# Nanobody substitutions against radish heat stress transcription factor A-4a

The target was heat stress transcription factor A-4a from Raphanus sativus: MVHEYPKGLCSFYSDIYEVVDDPSLDSIISWSKSNKGFVIWNPQELIEKRIVSRFFCRELSQFISDVELFGFRRVKGSKHMKFTNANFVRGQPDLLKKMQSETSFARFKKRRRAARAKAQVEERLQRLQI

The starting nanobody, numbered sequentially along its chain, was: QVQLVESGGGLVQTGGSLRLSCAASGRTQYLYSAGWFRQAPGKEREFVSSINFNDGSTFYANSVKGRFTISRDNAKNTVYLQMNSLKAEDTAVYYCAAPLFIPGPVYNEERYDYWGQGTQVTVSS

Structure prediction before any mutation:
Amino acid sequence: MVHEYPKGLCSFYSDIYEVVDDPSLDSIISWSKSNKGFVIWNPQELIEKRIVSRFFCRELSQFISDVELFGFRRVKGSKHMKFTNANFVRGQPDLLKKMQSETSFARFKKRRRAARAKAQVEERLQRLQI
Amino acid sequence: QVQLVESGGGLVQTGGSLRLSCAASGRTQYLYSAGWFRQAPGKEREFVSSINFNDGSTFYANSVKGRFTISRDNAKNTVYLQMNSLKAEDTAVYYCAAPLFIPGPVYNEERYDYWGQGTQVTVSS
């Protein structure tokens, strides 16, 4: 099913939404019970049937890395690979732009915190030189 | 997972021209823009130019407007910086950079995920 997606959206978000929302793939990958994330039921078939080829991935590890890079959090303790984001919601593709924006901002904040930590280490090293 | 490699730097006289290249390799399908930064000795790294891959729009620092032109060859995954009417104050290490999945202009270097190693441009009189 083709949805209307917000302007300026990275294709990863529309592609993952379409794959998860495709009922023909539900035995392999589908919406979670909460409708705020997705589950990979059969990771081997995800690769073997080339479902992730639209993400330019040949290996599961590449796909999982991209999923997390684009703002999904892996749910700990789940029997299956389950991923969530508050703005990845069944029936609400308009939220994908917010997911993209928040993911980009989080990466910026992480780099800013790393820069502050480096500066603090350098300041301490200067203080040790009397 | 993205590698950026600059080339085309060198020594040139005032008023001369150089063309810098930034070749991207690896997982480049989610890059939607790229830019150039430069750092002169003893100075902070500063924005020079950027290009939006989606609509082709270009952006320039005031100090280089009218003299520098950024462009892209989609087929080669390469961004160019044509530098004309070079001045001594253009002497710097020039860096290519790309933010992940941001198509608009990005002036803040902390928003850039990938950086090249830099190429030296020296303008002598």

All structures and outcomes here were computed predictions, not assay measurements.

1. The first variant combined two CDR3 substitutions, Ile102→Phe and Asp113→Glu. Ile102 had grazed the target's Ser104, while Asp113 had formed salt bridges with the target's Arg107 and Arg111. The pair neither helped nor hurt predicted binding, so the starting design remained the parent sequence. Glu113 kept both bridges, as suits a retained negative charge, and Phe102 found no lasting partner.

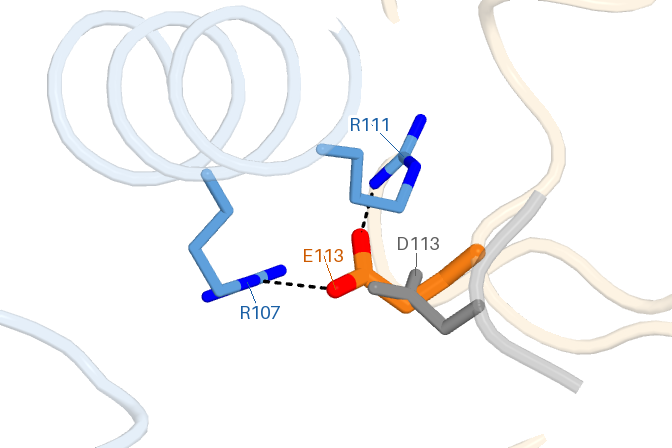
Asp113→Glu beside target Arg107 and Arg111, with the old side chain gray, the new one orange and target residues blue. Throughout, dashed lines are the polar contacts of just the one model drawn; the text counts only contacts that most of the models share.

2. Tyr30→His in CDR1 was paired with Arg111→Lys in CDR3. Tyr30 had rested against target Cys10, Phe12 and Phe70; the binder's Arg111 had touched target Phe108 and hydrogen-bonded to Ser104 and, through backbone, Arg111. Relative to the parent sequence, predicted binding deteriorated. No reliable pose emerged. The smaller, more polar histidine may have covered the hydrophobic patch poorly, though lysine could have shared the blame.

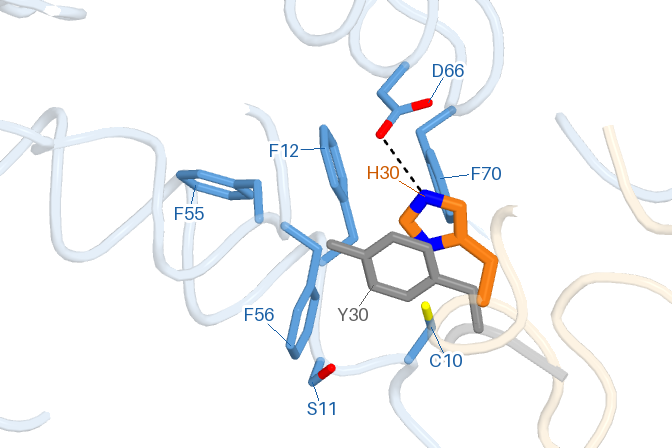
Tyr30→His near target Cys10, Phe12 and Phe70.

3. Asp113→Glu was next made alone, at the residue bridging target Arg107 and Arg111. The variant ranked about equally with the parent sequence for predicted binding and was not kept. Glu113 bridged only Arg107, and the binder's Tyr32 lost its contacts with target Cys10 and Ser11, suggesting that these interactions were dispensable.

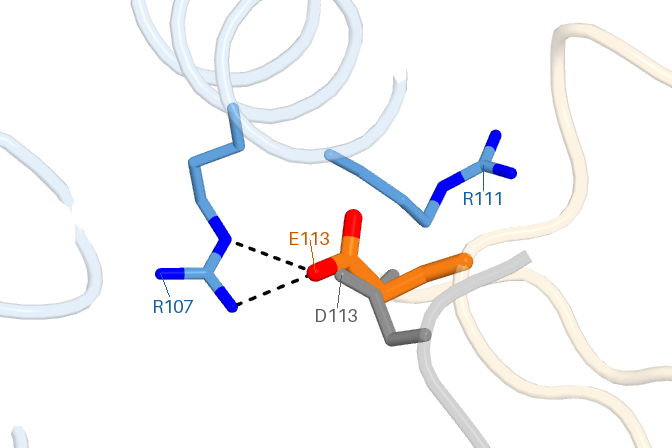
Asp113→Glu with target Arg107 and Arg111.

4. Arg27→Tyr in CDR1 accompanied Leu100→Phe in CDR3. Arg27 had formed a salt bridge with target Asp66, and Leu100 had leaned on target Leu69. This variant was a weaker predicted binder than the parent sequence. Its placement was too uncertain to assign contacts. Either the lost charge pair or crowding by the new rings might have been responsible.

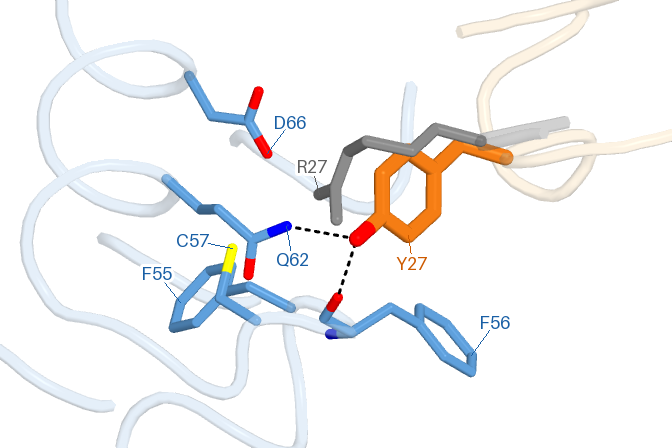
Arg27→Tyr near target Phe55, Phe56 and Asp66.

5. Tyr30→Arg was combined with Phe101→Tyr in CDR3. Both original rings had touched target Phe70, with Phe101 also reaching Gln100, Thr103 and Ser104. The substitutions were predicted to leave the nanobody a poorer binder, and it had no dependable pose. Each brought a polar group toward Phe70, where burial could be costly, but their effects could not be separated.

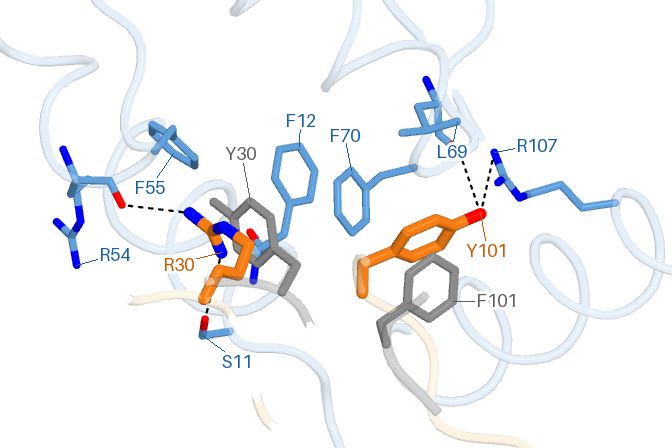
Phe101→Tyr and Tyr30→Arg near target Phe12, Leu69, Phe70 and Arg107.

6. Tyr30→Met alone replaced the ring lying against target Cys10, Phe12 and Phe70. Following this substitution, the complex was predicted to be less stable, and its geometry was unresolved. Hydrophobicity alone was apparently insufficient here: a flexible chain probably could not reproduce tyrosine's broad, flat contact with the target's aromatic residues.

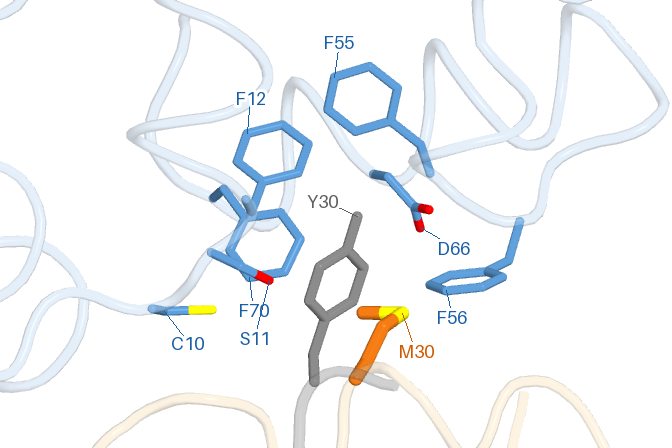
Tyr30→Met near target Cys10, Phe12 and Phe70.

7. Tyr32→Phe in CDR1 was made with Arg111→Trp. Tyr32 had touched target Cys10 and hydrogen-bonded to Ser11, while the binder's Arg111 had engaged target Ser104, Phe108 and Arg111. Together they helped predicted binding, and the variant became the parent sequence. Phe32 made no persistent contact, and Trp111 lay against target Phe108. Removing a positive charge beside an arginine-rich helix may have helped, although neither substitution was tested alone.

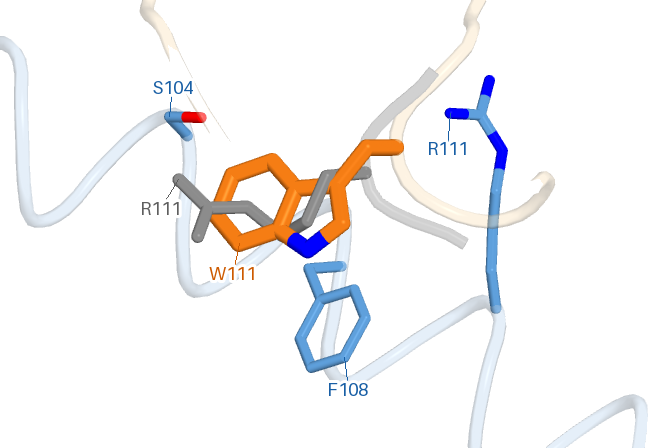
Arg111→Trp with target Ser104, Phe108 and Arg111.

8. Tyr30→Asp came with Tyr112→Trp in CDR3. Tyr30 had still covered target Cys10, Phe12 and Phe70, whereas Tyr112 had only brushed target Arg111. Predicted binding declined relative to the parent sequence, and no trustworthy pose was obtained. A short, charged side chain on that hydrophobic patch was the likelier cause, given the result with methionine.

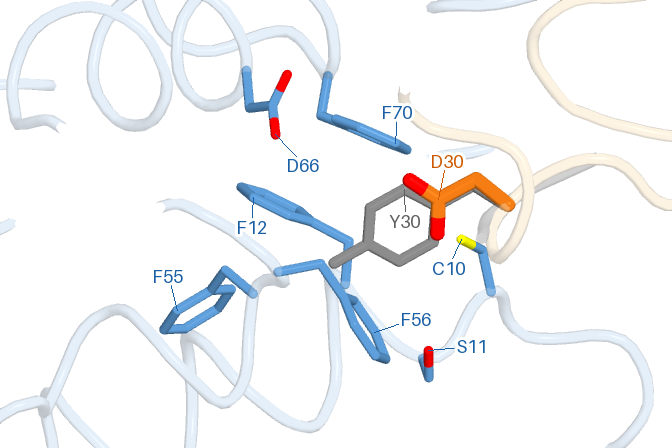
Tyr30→Asp, overlaid on the parent sequence's pose, near target Cys10, Phe12 and Phe70.

9. Glu110→Leu changed a CDR3 residue that had lain against target Phe108 and Arg112, with a backbone hydrogen bond to target Arg111. Benchmarked against the parent sequence, the variant ranked higher for predicted binding and was carried forward. Leu110 kept the same contacts. The site apparently rewarded a nonpolar side chain against the phenyl ring and arginine's aliphatic stem more than a negative charge.

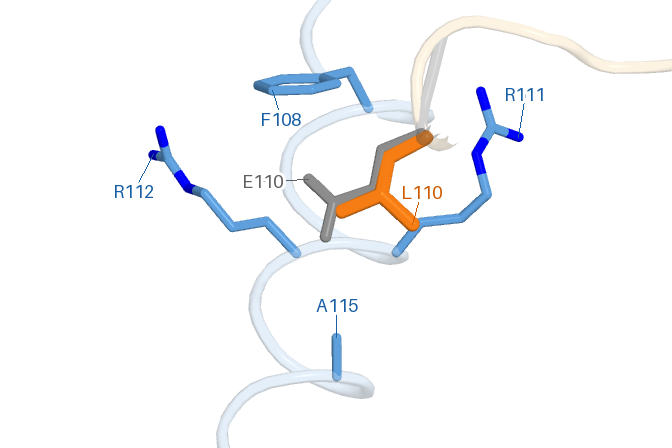
Glu110→Leu with target Phe108, Arg111, Arg112 and Ala115.

10. Phe101→Asp was paired with Asn108→Ala, also in CDR3. Phe101 had contacted target Phe70, Gln100, Thr103, Ser104 and Arg107, while Asn108 had skimmed target Phe108. The variant was expected to bind more weakly than the parent sequence. Ala108 remained marginal, Asp101 made only a salt bridge to Arg107, and the binder's Trp111 lost contact with target Phe105. One charge pair probably could not repay so much lost packing.

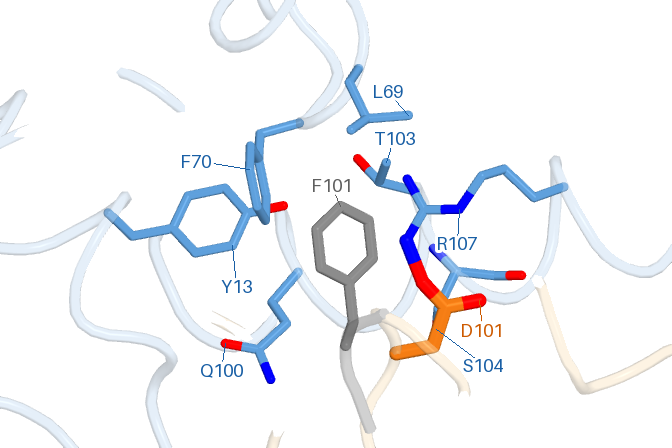
Phe101→Asp with target Phe70, Gln100, Thr103, Ser104 and Arg107.

11. Arg27→Gln and Tyr30→Leu both altered CDR1. Arg27 had bridged target Asp66 and hydrogen-bonded to the backbone of Phe55 and Phe56; Tyr30 had touched target Cys10, Phe12, Phe56 and Phe70. The pair was predicted to leave the nanobody a far poorer binder. With no credible pose, the simultaneous loss of a charge and a ring was only a plausible explanation.

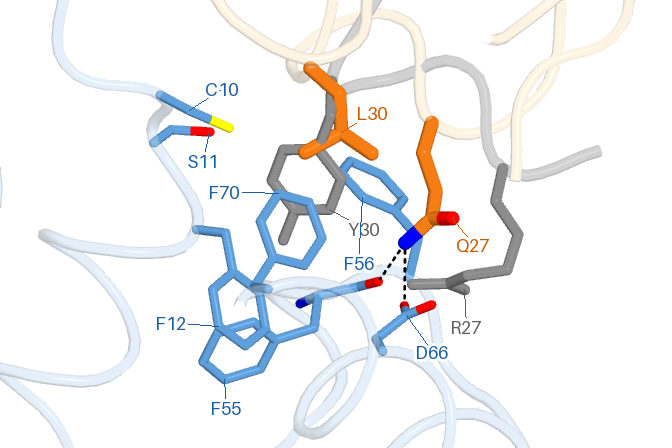
Tyr30→Leu and Arg27→Gln near target Phe12, Phe55, Phe56, Asp66 and Phe70.

12. Phe101→Leu was combined with Ile102→Pro. Phe101 had spanned target Phe70 and the helix from Gln100 to Arg107, and Ile102 had touched target Gln100 and Ser104. Following these substitutions, the modelled complex was much more stable, giving a new parent sequence. Leu101 contacted target Cys10, Tyr13, Phe70, Gln100 and Thr103, with a backbone hydrogen bond to Ser104, and Pro102 made a backbone hydrogen bond to Gln100. The binder's Leu100, Pro103 and Pro105 gained contacts with target Phe70, Ser101 and Phe108, respectively, although Trp111 left Phe105 and Phe108. Leucine may have fitted deeper while proline stiffened the loop, but credit belonged to the pair.

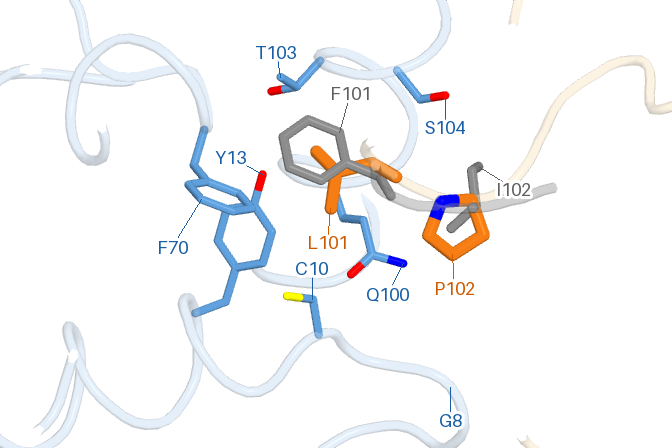
Phe101→Leu and Ile102→Pro with target Cys10, Tyr13, Phe70, Gln100, Thr103 and Ser104.

13. Gln29→Arg in CDR1 accompanied Gly104→Phe in CDR3. Gln29 had rested on target Phe56, and Gly104 had barely reached target Phe105. These substitutions greatly hurt predicted binding. Arg29 still met Phe56, but Phe104 had no stable partner. Tyr30 shifted from target Phe56 toward Ser11 and Asp15, and Leu101 lost its Cys10 contact and Ser104 hydrogen bond. The proline-rich loop may have needed glycine's backbone freedom, although an effect of Arg29 was not excluded.

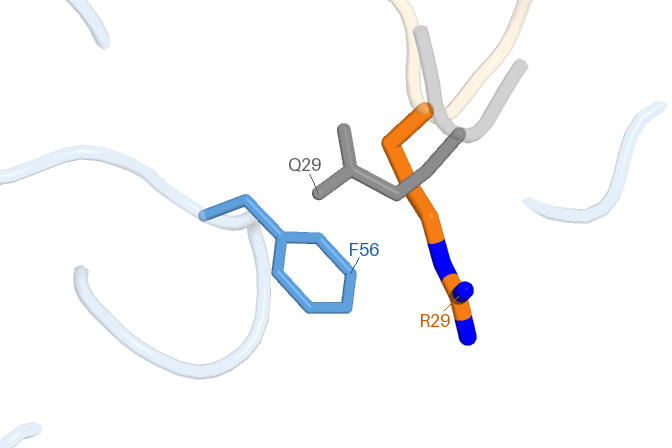
Gln29→Arg beside target Phe56.

14. Tyr30→Met was revisited with Leu101→Thr. Tyr30 had covered target Cys10, Phe12, Phe56 and Phe70, and Leu101 had filled the adjoining site around Tyr13. Predicted binding deteriorated sharply from that of the parent sequence. Met30 retained only Phe70. Thr101 hydrogen-bonded to target Ser104 and Arg107 but no longer reached Tyr13, Gln100 or Thr103, and the binder's Pro102 and Trp111 each lost a backbone hydrogen bond. The new polar contacts apparently could not offset the reduced packing.

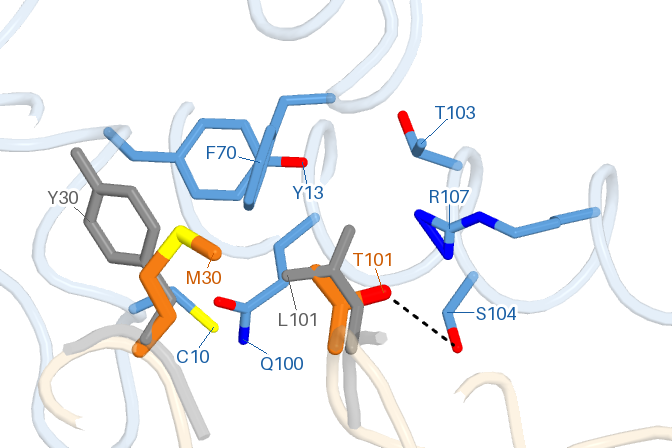
Leu101→Thr and Tyr30→Met with target Cys10, Tyr13, Phe70, Ser104 and Arg107.

15. Gln29→Val was paired with Leu110→Tyr. Gln29 had touched target Phe56, and Leu110 had lain along target Phe108, Arg111, Arg112 and Ala115. The variant ranked about level with the parent sequence for predicted binding and was not adopted. Both new residues preserved those contacts, though Tyr30 lost Phe56. Both sites seemed to tolerate different shapes that offered nonpolar surface.

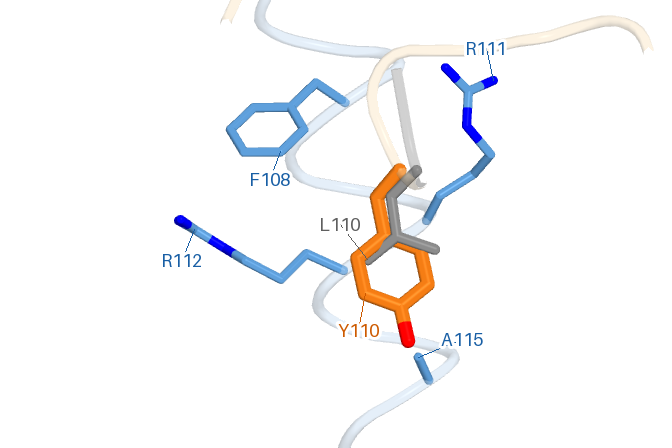
Leu110→Tyr with target Phe108, Arg111, Arg112 and Ala115.

16. Leu101→Thr was made with Tyr112→Trp. Leu101 had contacted target Cys10, Tyr13, Phe70, Gln100, Thr103 and Ser104, while Tyr112 had been peripheral to target Arg111. This variant was a much weaker predicted binder than the parent sequence. Trp112 stayed peripheral. Thr101 again hydrogen-bonded to Ser104 and Arg107 but lost Cys10, Tyr13 and Thr103, and the binder's Pro102 and Pro103 lost backbone hydrogen bonds. With Tyr30 retained this time, the small, polar threonine looked the likelier cause.

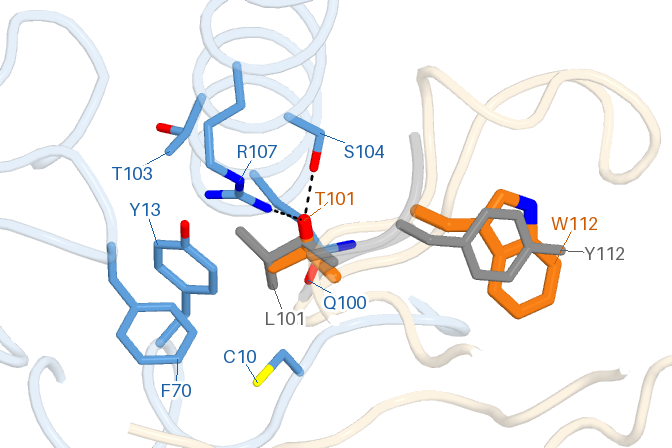
Leu101→Thr and Tyr112→Trp with target Cys10, Tyr13, Phe70, Ser104 and Arg107.

17. Arg27→His replaced the salt-bridge partner of target Asp66. Against the parent sequence, it was predicted to leave binding essentially unchanged, and it was not kept. His27 hydrogen-bonded to Asp66 and lay against target Phe56, which together may have compensated for the bridge.

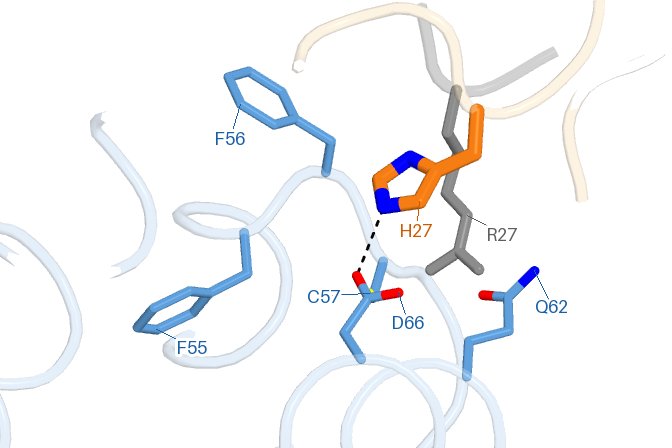
Arg27→His with target Phe56 and Asp66.

The best design was variant 12, which carried Tyr32→Phe, Phe101→Leu, Ile102→Pro, Glu110→Leu and Arg111→Trp. It had a confidently modelled interface and far better predicted binding than the starting nanobody.

Its sequence was: QVQLVESGGGLVQTGGSLRLSCAASGRTQYLFSAGWFRQAPGKEREFVSSINFNDGSTFYANSVKGRFTISRDNAKNTVYLQMNSLKAEDTAVYYCAAPLLPPGPVYNELWYDYWGQGTQVTVSS

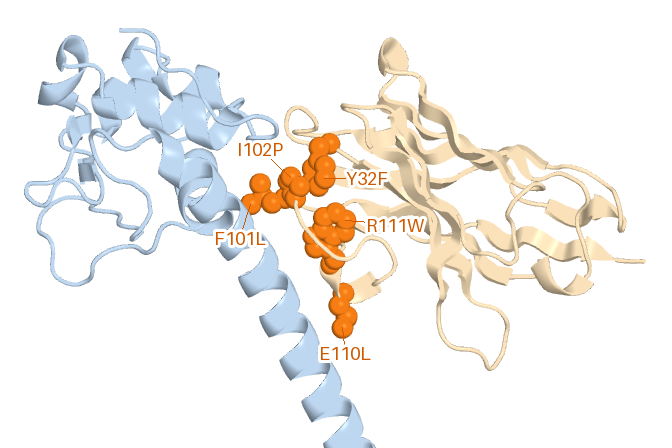
The whole final complex, with the target pale blue, the binder pale orange and side chains differing from the start as orange spheres.

Overall, the predictions favored hydrophobic coverage of the target surface around Cys10, Phe12, Tyr13, Phe56 and Phe70. On the binder, this meant tyrosine at 30, where every variant carrying a replacement fared worse, and leucine at 101 together with proline at 102. That CDR3 segment also made backbone hydrogen bonds to target Gln100 and Ser104. Farther along the target helix, the predictions favored leucine or tyrosine at binder position 110, against Phe108 and Arg112, and tryptophan at 111, which arrived together with Phe32.

Polar partners were accommodated at the edges: arginine or histidine at binder position 27 for target Asp66, and an acidic residue at 113 for target Arg107 and Arg111. The predictions argued against removing the ring at 30, placing small polar or charged residues at 101 and, less certainly, adding bulk at Gly104. At the center of the interface, they favored close nonpolar packing over added salt bridges or side-chain hydrogen bonds.